User: What is the target, and where does the antibody sit on it?

Advisor: It is a bacterial acyl carrier protein, a type of small protein that ferries acyl chains between enzymes. The site is mostly helical, with exposed hydrophobic side chains bordered by acidic ones.

User: Here is the target: MTDEIKLELLADLFECEVEDLSAEMSVDEIENWDSMTKLSLIVLMDDECGKTLTSDGIKAFKTVRDIMDFMG

And the starting antibody Fv: VH: QVQLVQSGAEVKKPGASVKVSCKASGYEGTLYVIHWVRQAPGQGLEWMGWILFAVDFTNFAQIFQGRVTLTRDTSISTAYMDLNRLKSDDTAVYYCARDPHKGARSLLFIMAVWGAGTTVTVSS VL: DIQMTQSPSSLSASVGDRVTITCQASQDISSYLNWYQQQPGKAPKLLIYDASTLQTGVPSRFSGSGSGTDFTFTISSLQPEDIGTYYCQQFSRGLTFGGGTKLEIK

Modelled complex:
Amino acid sequence: MTDEIKLELLADLFECEVEDLSAEMSVDEIENWDSMTKLSLIVLMDDECGKTLTSDGIKAFKTVRDIMDFMG
Amino acid sequence: QVQLVQSGAEVKKPGASVKVSCKASGYEGTLYVIHWVRQAPGQGLEWMGWILFAVDFTNFAQIFQGRVTLTRDTSISTAYMDLNRLKSDDTAVYYCARDPHKGARSLLFIMAVWGAGTTVTVSS
Amino acid sequence: DIQMTQSPSSLSASVGDRVTITCQASQDISSYLNWYQQQPGKAPKLLIYDASTLQTGVPSRFSGSGSGTDFTFTISSLQPEDIGTYYCQQFSRGLTFGGGTKLEIK
Repeated sequence: MTDEIKLELLADLFECEVEDLSAEMSVDEIENWDSMTKLSLIVLMDDECGKTLTSDGIKAFKTVRDIMDFMG
Repeated sequence: QVQLVQSGAEVKKPGASVKVSCKASGYEGTLYVIHWVRQAPGQGLEWMGWILFAVDFTNFAQIFQGRVTLTRDTSISTAYMDLNRLKSDDTAVYYCARDPHKGARSLLFIMAVWGAGTTVTVSS
Repeated sequence: DIQMTQSPSSLSASVGDRVTITCQASQDISSYLNWYQQQPGKAPKLLIYDASTLQTGVPSRFSGSGSGTDFTFTISSLQPEDIGTYYCQQFSRGLTFGGGTKLEIK
């Protein structure tokens, strides 16, 4: 999966434009980094990436790059 | 078909705790959300919280923070709702409900399948 | 929290009537709104999700529309089995139900 596709999936999940999302962004800069979005991310990782994301895994994410690296 | 089977009616005293169970059948995965919703007699629906069944990831309505605990046992496909420090206005029917399971955010918060409800009566 | 104001709180209509129920959100919720029916003595049942998408197996006389803050639920031709209370539910920020609309048949 390319970085472009990863960013498109994440932009859709974060409900933002893909041009407003970058790998260098802190997760704290994501406006809707809340429990509902984190839940949606766990499901996206399983459905689209074949990855099992846990609560501890979410806590370890500091940047959008960390999320993208977990996506594979 | 997906079904949610809830535990039976409970009668409790003020100050006690209650644990309601919700067993999911007809679906073999664990990547779904169980919502808990209650309804006091003659009143509307009140969302309490959700738990992601695959991982112990939860969220609660603010008014239930500190009083409600949501857990699950994946080996028997069962979710639990514990409510403590019961008051008479906690008398309600308690429903569990689940999403249809699909990766889109909008589908996770859609209560497509409902249990029949568990009546909890809190009286002196 | 997002407040959902549902109107009317109750109504009475005849079989065959067109019934309209509205929900207004206290802030923009895009299309993140579901509609449920609760018949007397039964658990709620999902009718419509994402404001306008009909759940599988739900009769086509039920429909929903709207986005932003104003949403409408319609029964095109009321049937006897449509008695019950109807709830909207937003899922933009947290989850909140409307107060319900009790529908009775004349």

How should I read the positions and outcomes?

Advisor: Numbering runs sequentially along each chain. H: and L: mark the antibody's heavy and light chains, and residues without a prefix belong to the target. All structures are computed, and every outcome is a prediction about the interface, not a measurement.

User: What does H:P100L/L:Y32H do?

Advisor: H:Pro100, in CDR-H3, has no steady target contact, while L:Tyr32, in CDR-L1, packs against Glu15 and hydrogen-bonds to it. The mutant scores above the start and becomes the best design so far. L:His32 keeps the hydrogen bond without the packing, H:Leu100 makes no steady contact, and H:Val55 loses Thr54. The contacts don't explain the gain, and neither change can be credited alone.

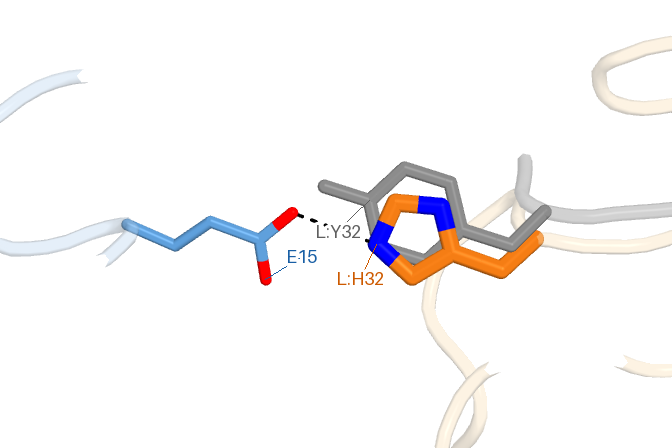
L:Y32H beside Glu15, with the old side chain gray, the new one orange and target residues blue. Here and below, any dashes link polar atoms that lie close in one sampled model; the discussion ignores those that don't recur across predictions.

User: Building on that, what about H:H101Y?

Advisor: H:His101, in CDR-H3, only grazes Val43 and Asp47. The mutant scores level with the best design so far and is not kept. Tyrosine packs against Val43 and hydrogen-bonds to Asp47. H:Leu52 gains Val43 and H:Arg105 a hydrogen bond to Ser40, but H:Leu108 loses Leu39, which may offset the additions.

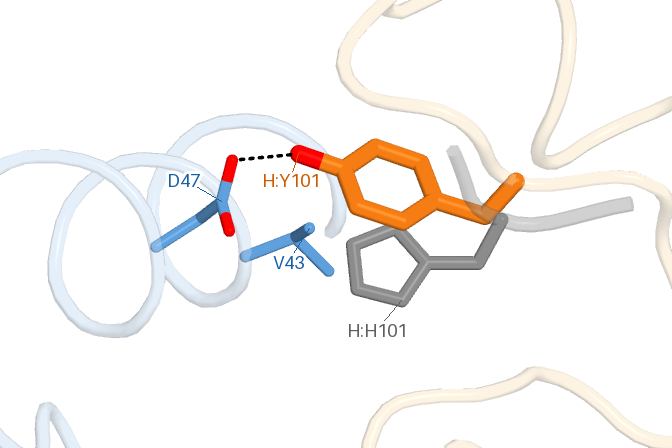
H:H101Y with Val43 and Asp47.

User: And H:F57L/H:F109T?

Advisor: H:Phe57, in CDR-H2, lies against Lys38, Leu39 and Ile42, and H:Phe109, in CDR-H3, covers Met36 and Leu39. The modelled interface deteriorates sharply. H:Leu57 holds only Leu39, and H:Thr109 only Met36. Removing both rings probably leaves this hydrophobic patch poorly covered, though the pair doesn't show what each change costs.

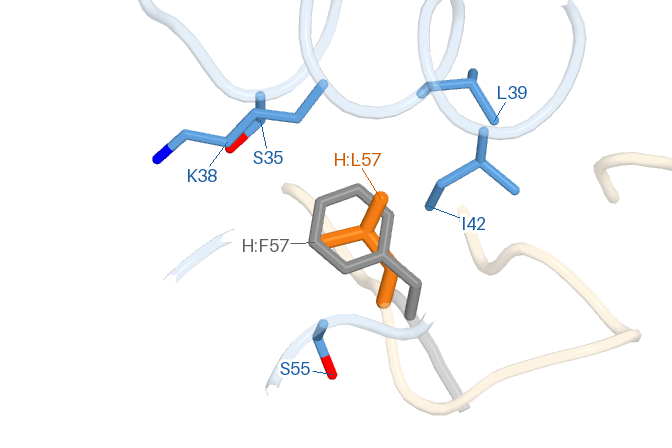
H:F57L with Lys38, Leu39 and Ile42.

User: How does H:N59S fare?

Advisor: H:Asn59, in CDR-H2, rests against Ser35. The predicted effect is neutral, so asparagine stays. Serine hydrogen-bonds to Ser35, and H:Val55 regains Thr54. One small polar side chain seems to serve about as well as another here.

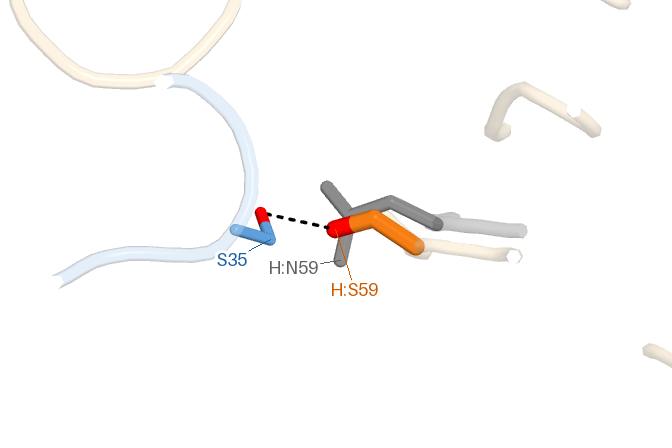
H:N59S next to Ser35.

User: What happens with H:F57I/L:S92P?

Advisor: H:Phe57 spans Lys38, Leu39 and Ile42, whereas L:Ser92, in CDR-L3, just brushes Met36. This mutant scores far below the best design so far. The complex cannot be modelled with confidence, so there are no new contacts to interpret. Isoleucine may be a poor substitute for the flat ring, proline may distort its loop, or both.

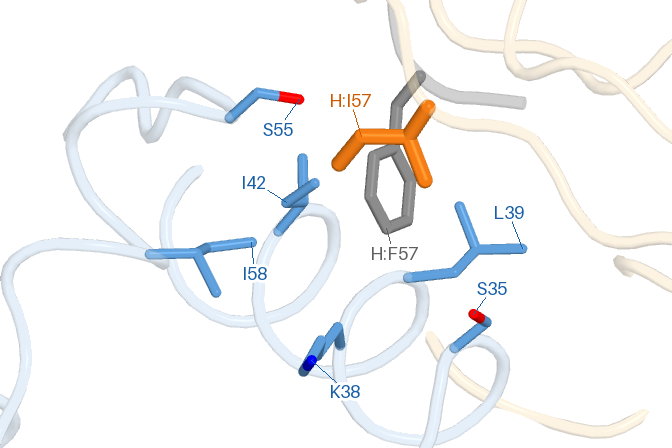
H:F57I with Lys38, Leu39 and Ile42.

User: What about H:L108A?

Advisor: H:Leu108, in CDR-H3, sits against Leu39, Ser40 and Val43. The change is expected to hurt. Alanine has no steady target contact, and a new one between H:Ala104 and Glu48 doesn't compensate. A methyl group is probably too short to reach the hydrophobic surface that leucine covers.

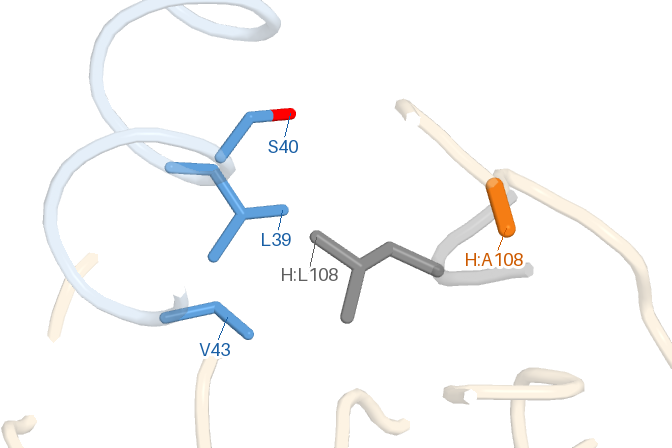
H:L108A with Leu39, Ser40 and Val43.

User: And H:L31I?

Advisor: H:Leu31, in CDR-H1, touches Val43 and Asp46. The modelled interface is essentially unchanged, and leucine is retained. Isoleucine meets the same residues, which suggests that the exact branching of the side chain matters little here.

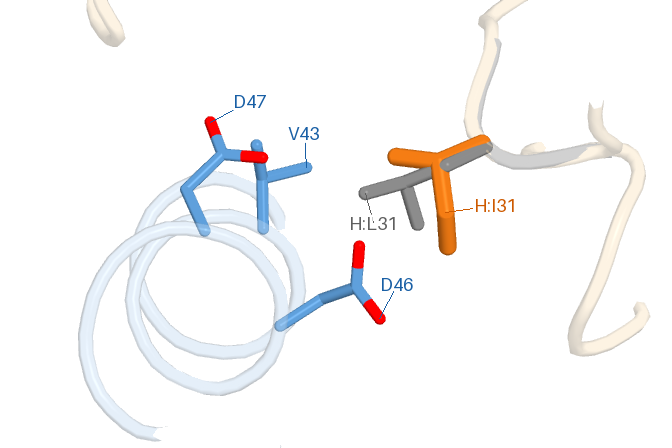
H:L31I beside Val43 and Asp46.

User: What does H:F57L do on its own?

Advisor: It replaces the ring that contacts Lys38, Leu39 and Ile42. The predicted effect is strongly negative. Leucine still reaches Leu39 and Ile42 but loses Lys38. So this change is enough for a large loss even with H:Phe109 intact. Hydrophobicity alone seems insufficient, perhaps because a broad ring can also lie along the aliphatic part of the lysine.

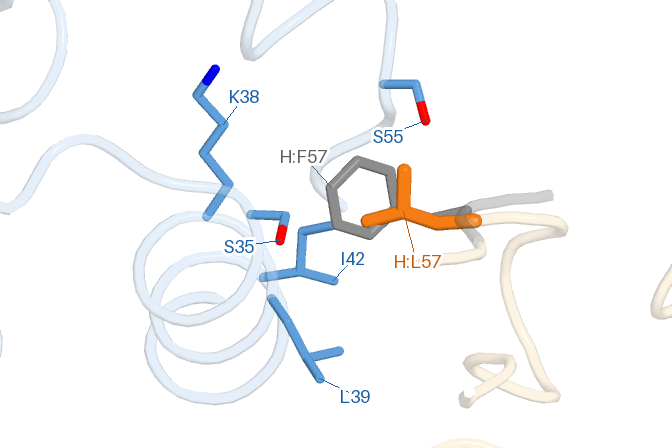
H:F57L with Ser35, Lys38, Leu39 and Ile42.

User: How about H:N59M/H:L108F?

Advisor: H:Asn59 touches Ser35, and H:Leu108 meets Leu39, Ser40 and Val43. The pair scores below the best design so far. Methionine reaches Ser35 and Met36, and H:Phe57 gains Ser35, while H:Phe108 keeps Leu39 and Val43 but loses Ser40. The bulkier side chains may fit less snugly, though either change could be responsible.

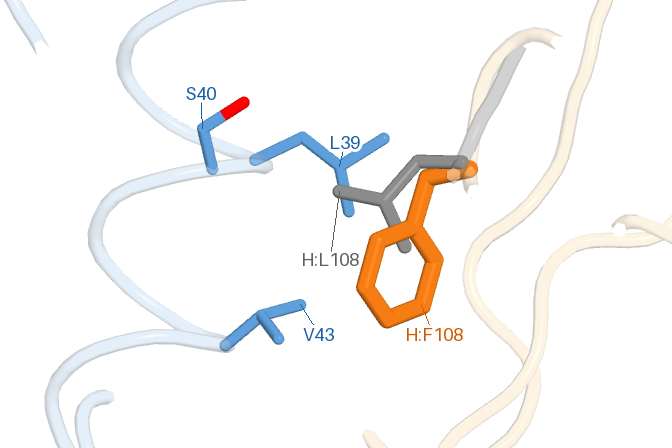
H:L108F with Leu39, Ser40 and Val43.

User: What is the prediction for H:L52Y?

Advisor: H:Leu52, in CDR-H2, packs against Leu39 and Ile42. The change is expected neither to help nor to hurt, and is set aside. Tyrosine keeps those partners, adds Val43 and hydrogen-bonds to Asp46. H:Phe57 gains Ser55, but H:Leu31 loses Val43, so the ring may partly be taking over surface that a neighbor already covered.

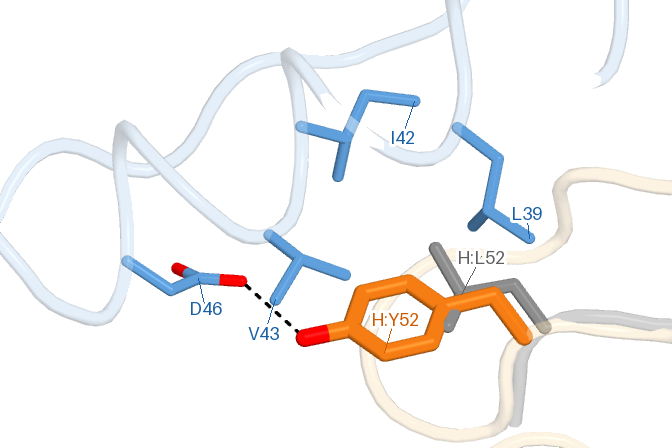
H:L52Y with Leu39, Ile42, Val43 and Asp46.

User: And H:L107H?

Advisor: H:Leu107, in CDR-H3, has no steady contact with the target. The modelled interface improves, making this mutant the best design so far. Histidine has no steady contact either, and the only gain is H:Val55 against Thr54. That contact also appears with the neutral H:N59S, so it is a weak explanation. An indirect effect on the loop's shape is possible.

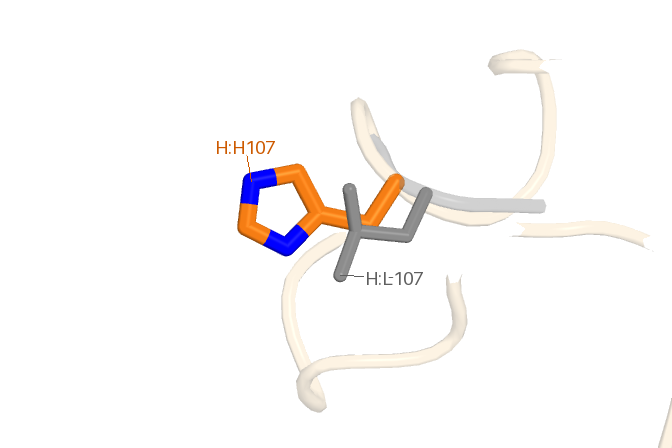
H:L107H, with no target residue close enough to be drawn.

User: With H:His107 in place, what does H:N59E/H:F109D do?

Advisor: H:Asn59 lies by Ser35, and H:Phe109 covers Met36 and Leu39. Together the changes are expected to hurt a great deal. No reliable binding pose emerges. Burying aspartate against hydrophobic side chains would be costly, and added negative charge may suit this acidic target poorly, but the two changes can't be separated.

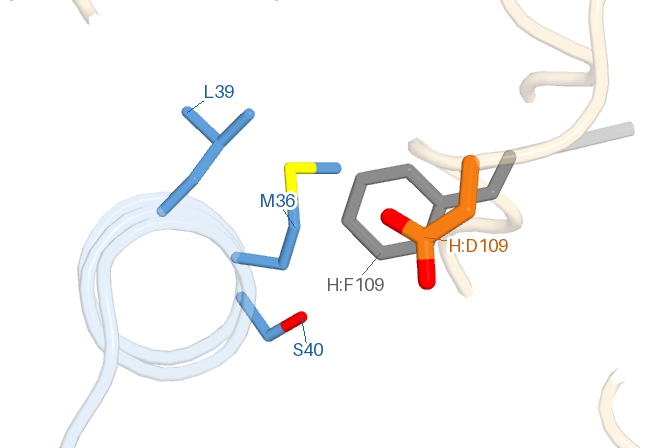
H:F109D with Met36, Leu39 and Ser40.

User: What about H:L108R?

Advisor: The leucine here contacts Leu39, Ser40 and Val43. The predicted effect is negative. Arginine keeps Leu39 and Val43 but loses Ser40, and L:His32 loses its hydrogen bond to Glu15. New packing by H:Val55 and H:Arg105 doesn't make up for it. Taken with the alanine and phenylalanine mutants, this suggests that the spot suits a medium-sized aliphatic side chain.

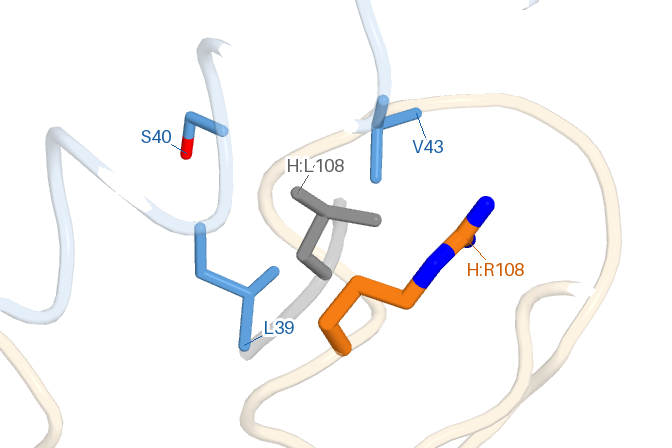
H:L108R with Leu39, Ser40 and Val43.

User: How does H:L31Y/H:V33R fare?

Advisor: Both positions are in CDR-H1, where H:Leu31 touches Val43 and Asp46, and H:Val33 touches Leu39. The mutant scores far below the best design so far. The prediction yields no trustworthy arrangement of the complex. A long, charged arginine could crowd the packing around Leu39, although the tyrosine may also contribute.

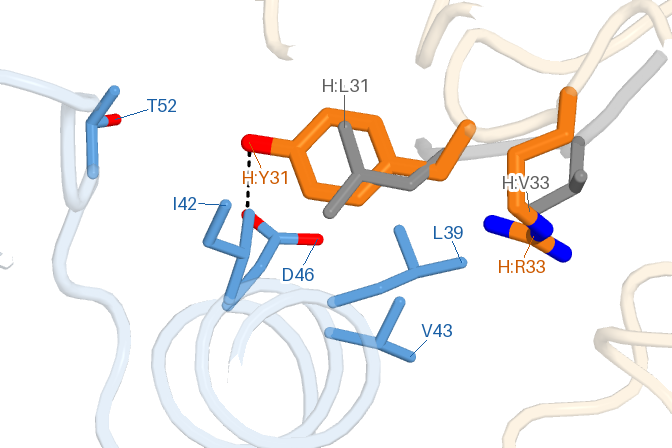
H:L31Y/H:V33R with Leu39, Ile42, Val43 and Asp46.

User: And H:L31K?

Advisor: H:Leu31 sits where hydrophobic Val43 meets acidic Asp46, touching both. This one scores about the same as the best design so far and is not carried forward. Lysine packs against Asp46 and forms salt bridges with Asp46 and Asp47, but it gives up Val43, and H:Val55 loses Thr54. Charge pairing seems roughly to balance the lost packing.

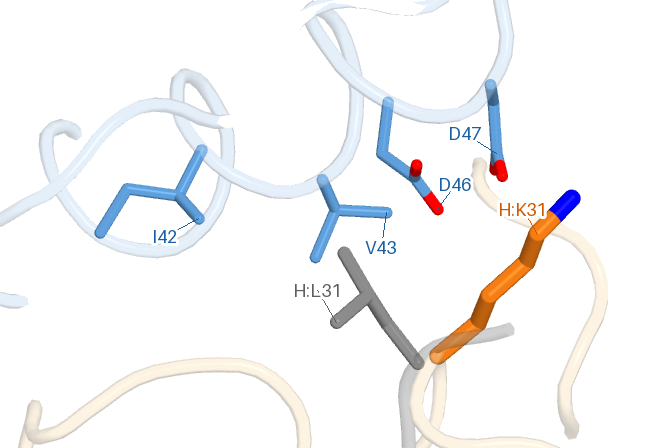
H:L31K with Val43, Asp46 and Asp47.

User: What does L:S92D do?

Advisor: L:Ser92 makes only glancing contact with Met36. The predicted effect is negligible, and serine stays. Aspartate ends up near the like charge of Glu15, with no evident penalty. Water may screen the repulsion at this edge of the interface.

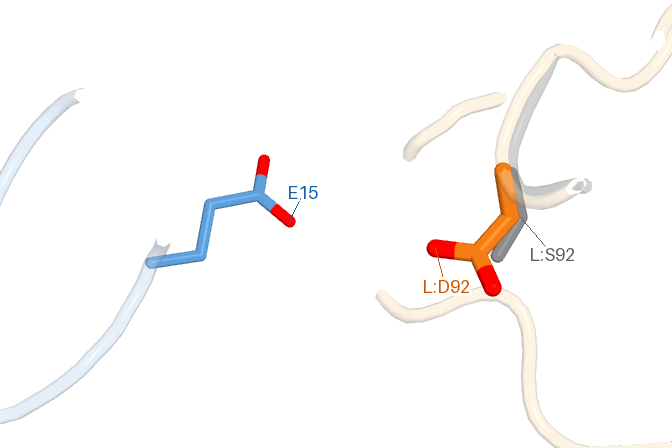
L:S92D near Glu15.

User: What about H:A54K?

Advisor: H:Ala54, in CDR-H2, makes no steady target contact. The change is expected to help, and the mutant becomes the best design so far. Lysine packs against Asp46 and forms a salt bridge with it. Unlike H:L31K, this adds a charge pair without giving up hydrophobic packing, which probably explains the difference.

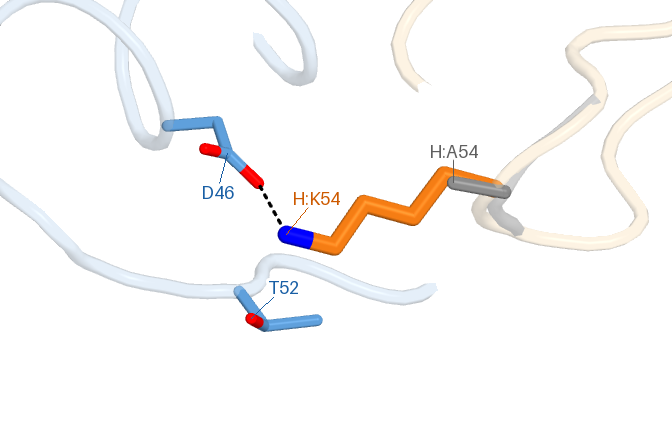
H:A54K with Asp46 and Thr52.

User: On top of that, what does H:L52Y/L:R93S do?

Advisor: H:Leu52 contacts Leu39 and Ile42, and L:Arg93, in CDR-L3, skims Met36. The modelled interface deteriorates, so neither change is kept. Tyrosine again adds Val43, now without the hydrogen bond to Asp46, and serine still only skims Met36. H:Tyr32 gains a hydrogen bond to Asp47, but H:Leu31 loses Val43 and Asp46, and H:Val33 loses Leu39. The ring may displace CDR-H1, or the lost positive charge may matter. H:L52Y was neutral in an earlier background, so the cause remains open.

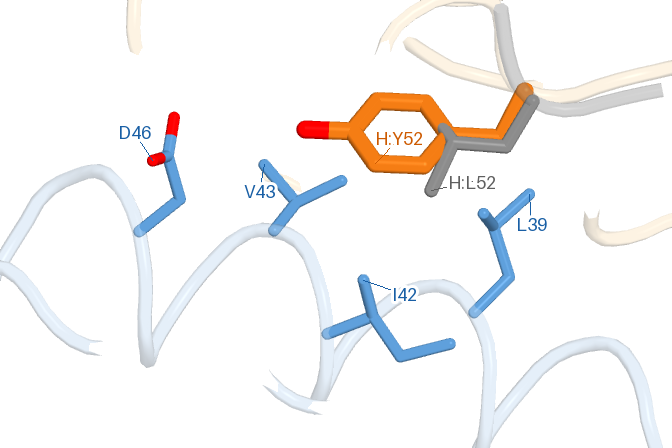
H:L52Y with Leu39, Ile42, Val43 and Asp46.

User: Which design is best overall?

Advisor: The one carrying H:A54K/H:P100L/H:L107H/L:Y32H. It scores far above the start, and its interface is predicted with confidence.

Its sequence is: VH: QVQLVQSGAEVKKPGASVKVSCKASGYEGTLYVIHWVRQAPGQGLEWMGWILFKVDFTNFAQIFQGRVTLTRDTSISTAYMDLNRLKSDDTAVYYCARDLHKGARSHLFIMAVWGAGTTVTVSS VL: DIQMTQSPSSLSASVGDRVTITCQASQDISSHLNWYQQQPGKAPKLLIYDASTLQTGVPSRFSGSGSGTDFTFTISSLQPEDIGTYYCQQFSRGLTFGGGTKLEIK

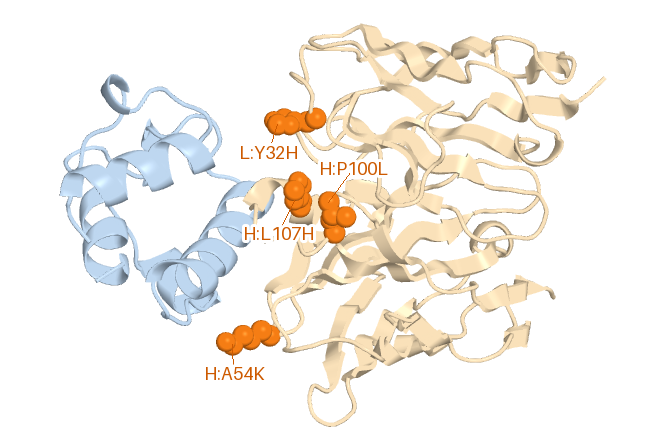
The whole final complex, with the target pale blue, the binder pale orange and side chains that differ from the start as orange spheres.

User: What does this target want from a binder?

Advisor: The predictions favor close hydrophobic cover of Leu39 and its neighbors Met36, Ile42 and Val43. The clearest preferences are for phenylalanine at H:57, lying across Lys38, Leu39 and Ile42, and leucine at H:108, against Leu39, Ser40 and Val43. H:Val33, H:Trp50, H:Leu52, H:Phe109 and L:Leu95 complete the cover, though the evidence for their individual importance is weaker or absent.

Around that core, the predictions favor positive or hydrogen-bonding partners for the acidic residues, best supported by H:Lys54 at Asp46. In the final model, H:Arg105 also pairs with Asp12, and L:His32 hydrogen-bonds to Glu15. H:Leu100 and H:His107 come from improved mutants despite lacking steady contacts, so loop positions off the interface deserve attention. H:31 accepts leucine, isoleucine or lysine, and H:59 asparagine or serine.

The predictions disfavor replacing the ring at H:57 with an aliphatic side chain, and shrinking, enlarging or charging H:108. Charges at H:33 or H:109 also look risky, though they appear only in paired changes. An added hydrogen bond or salt bridge tends to bring no predicted gain when it costs existing packing.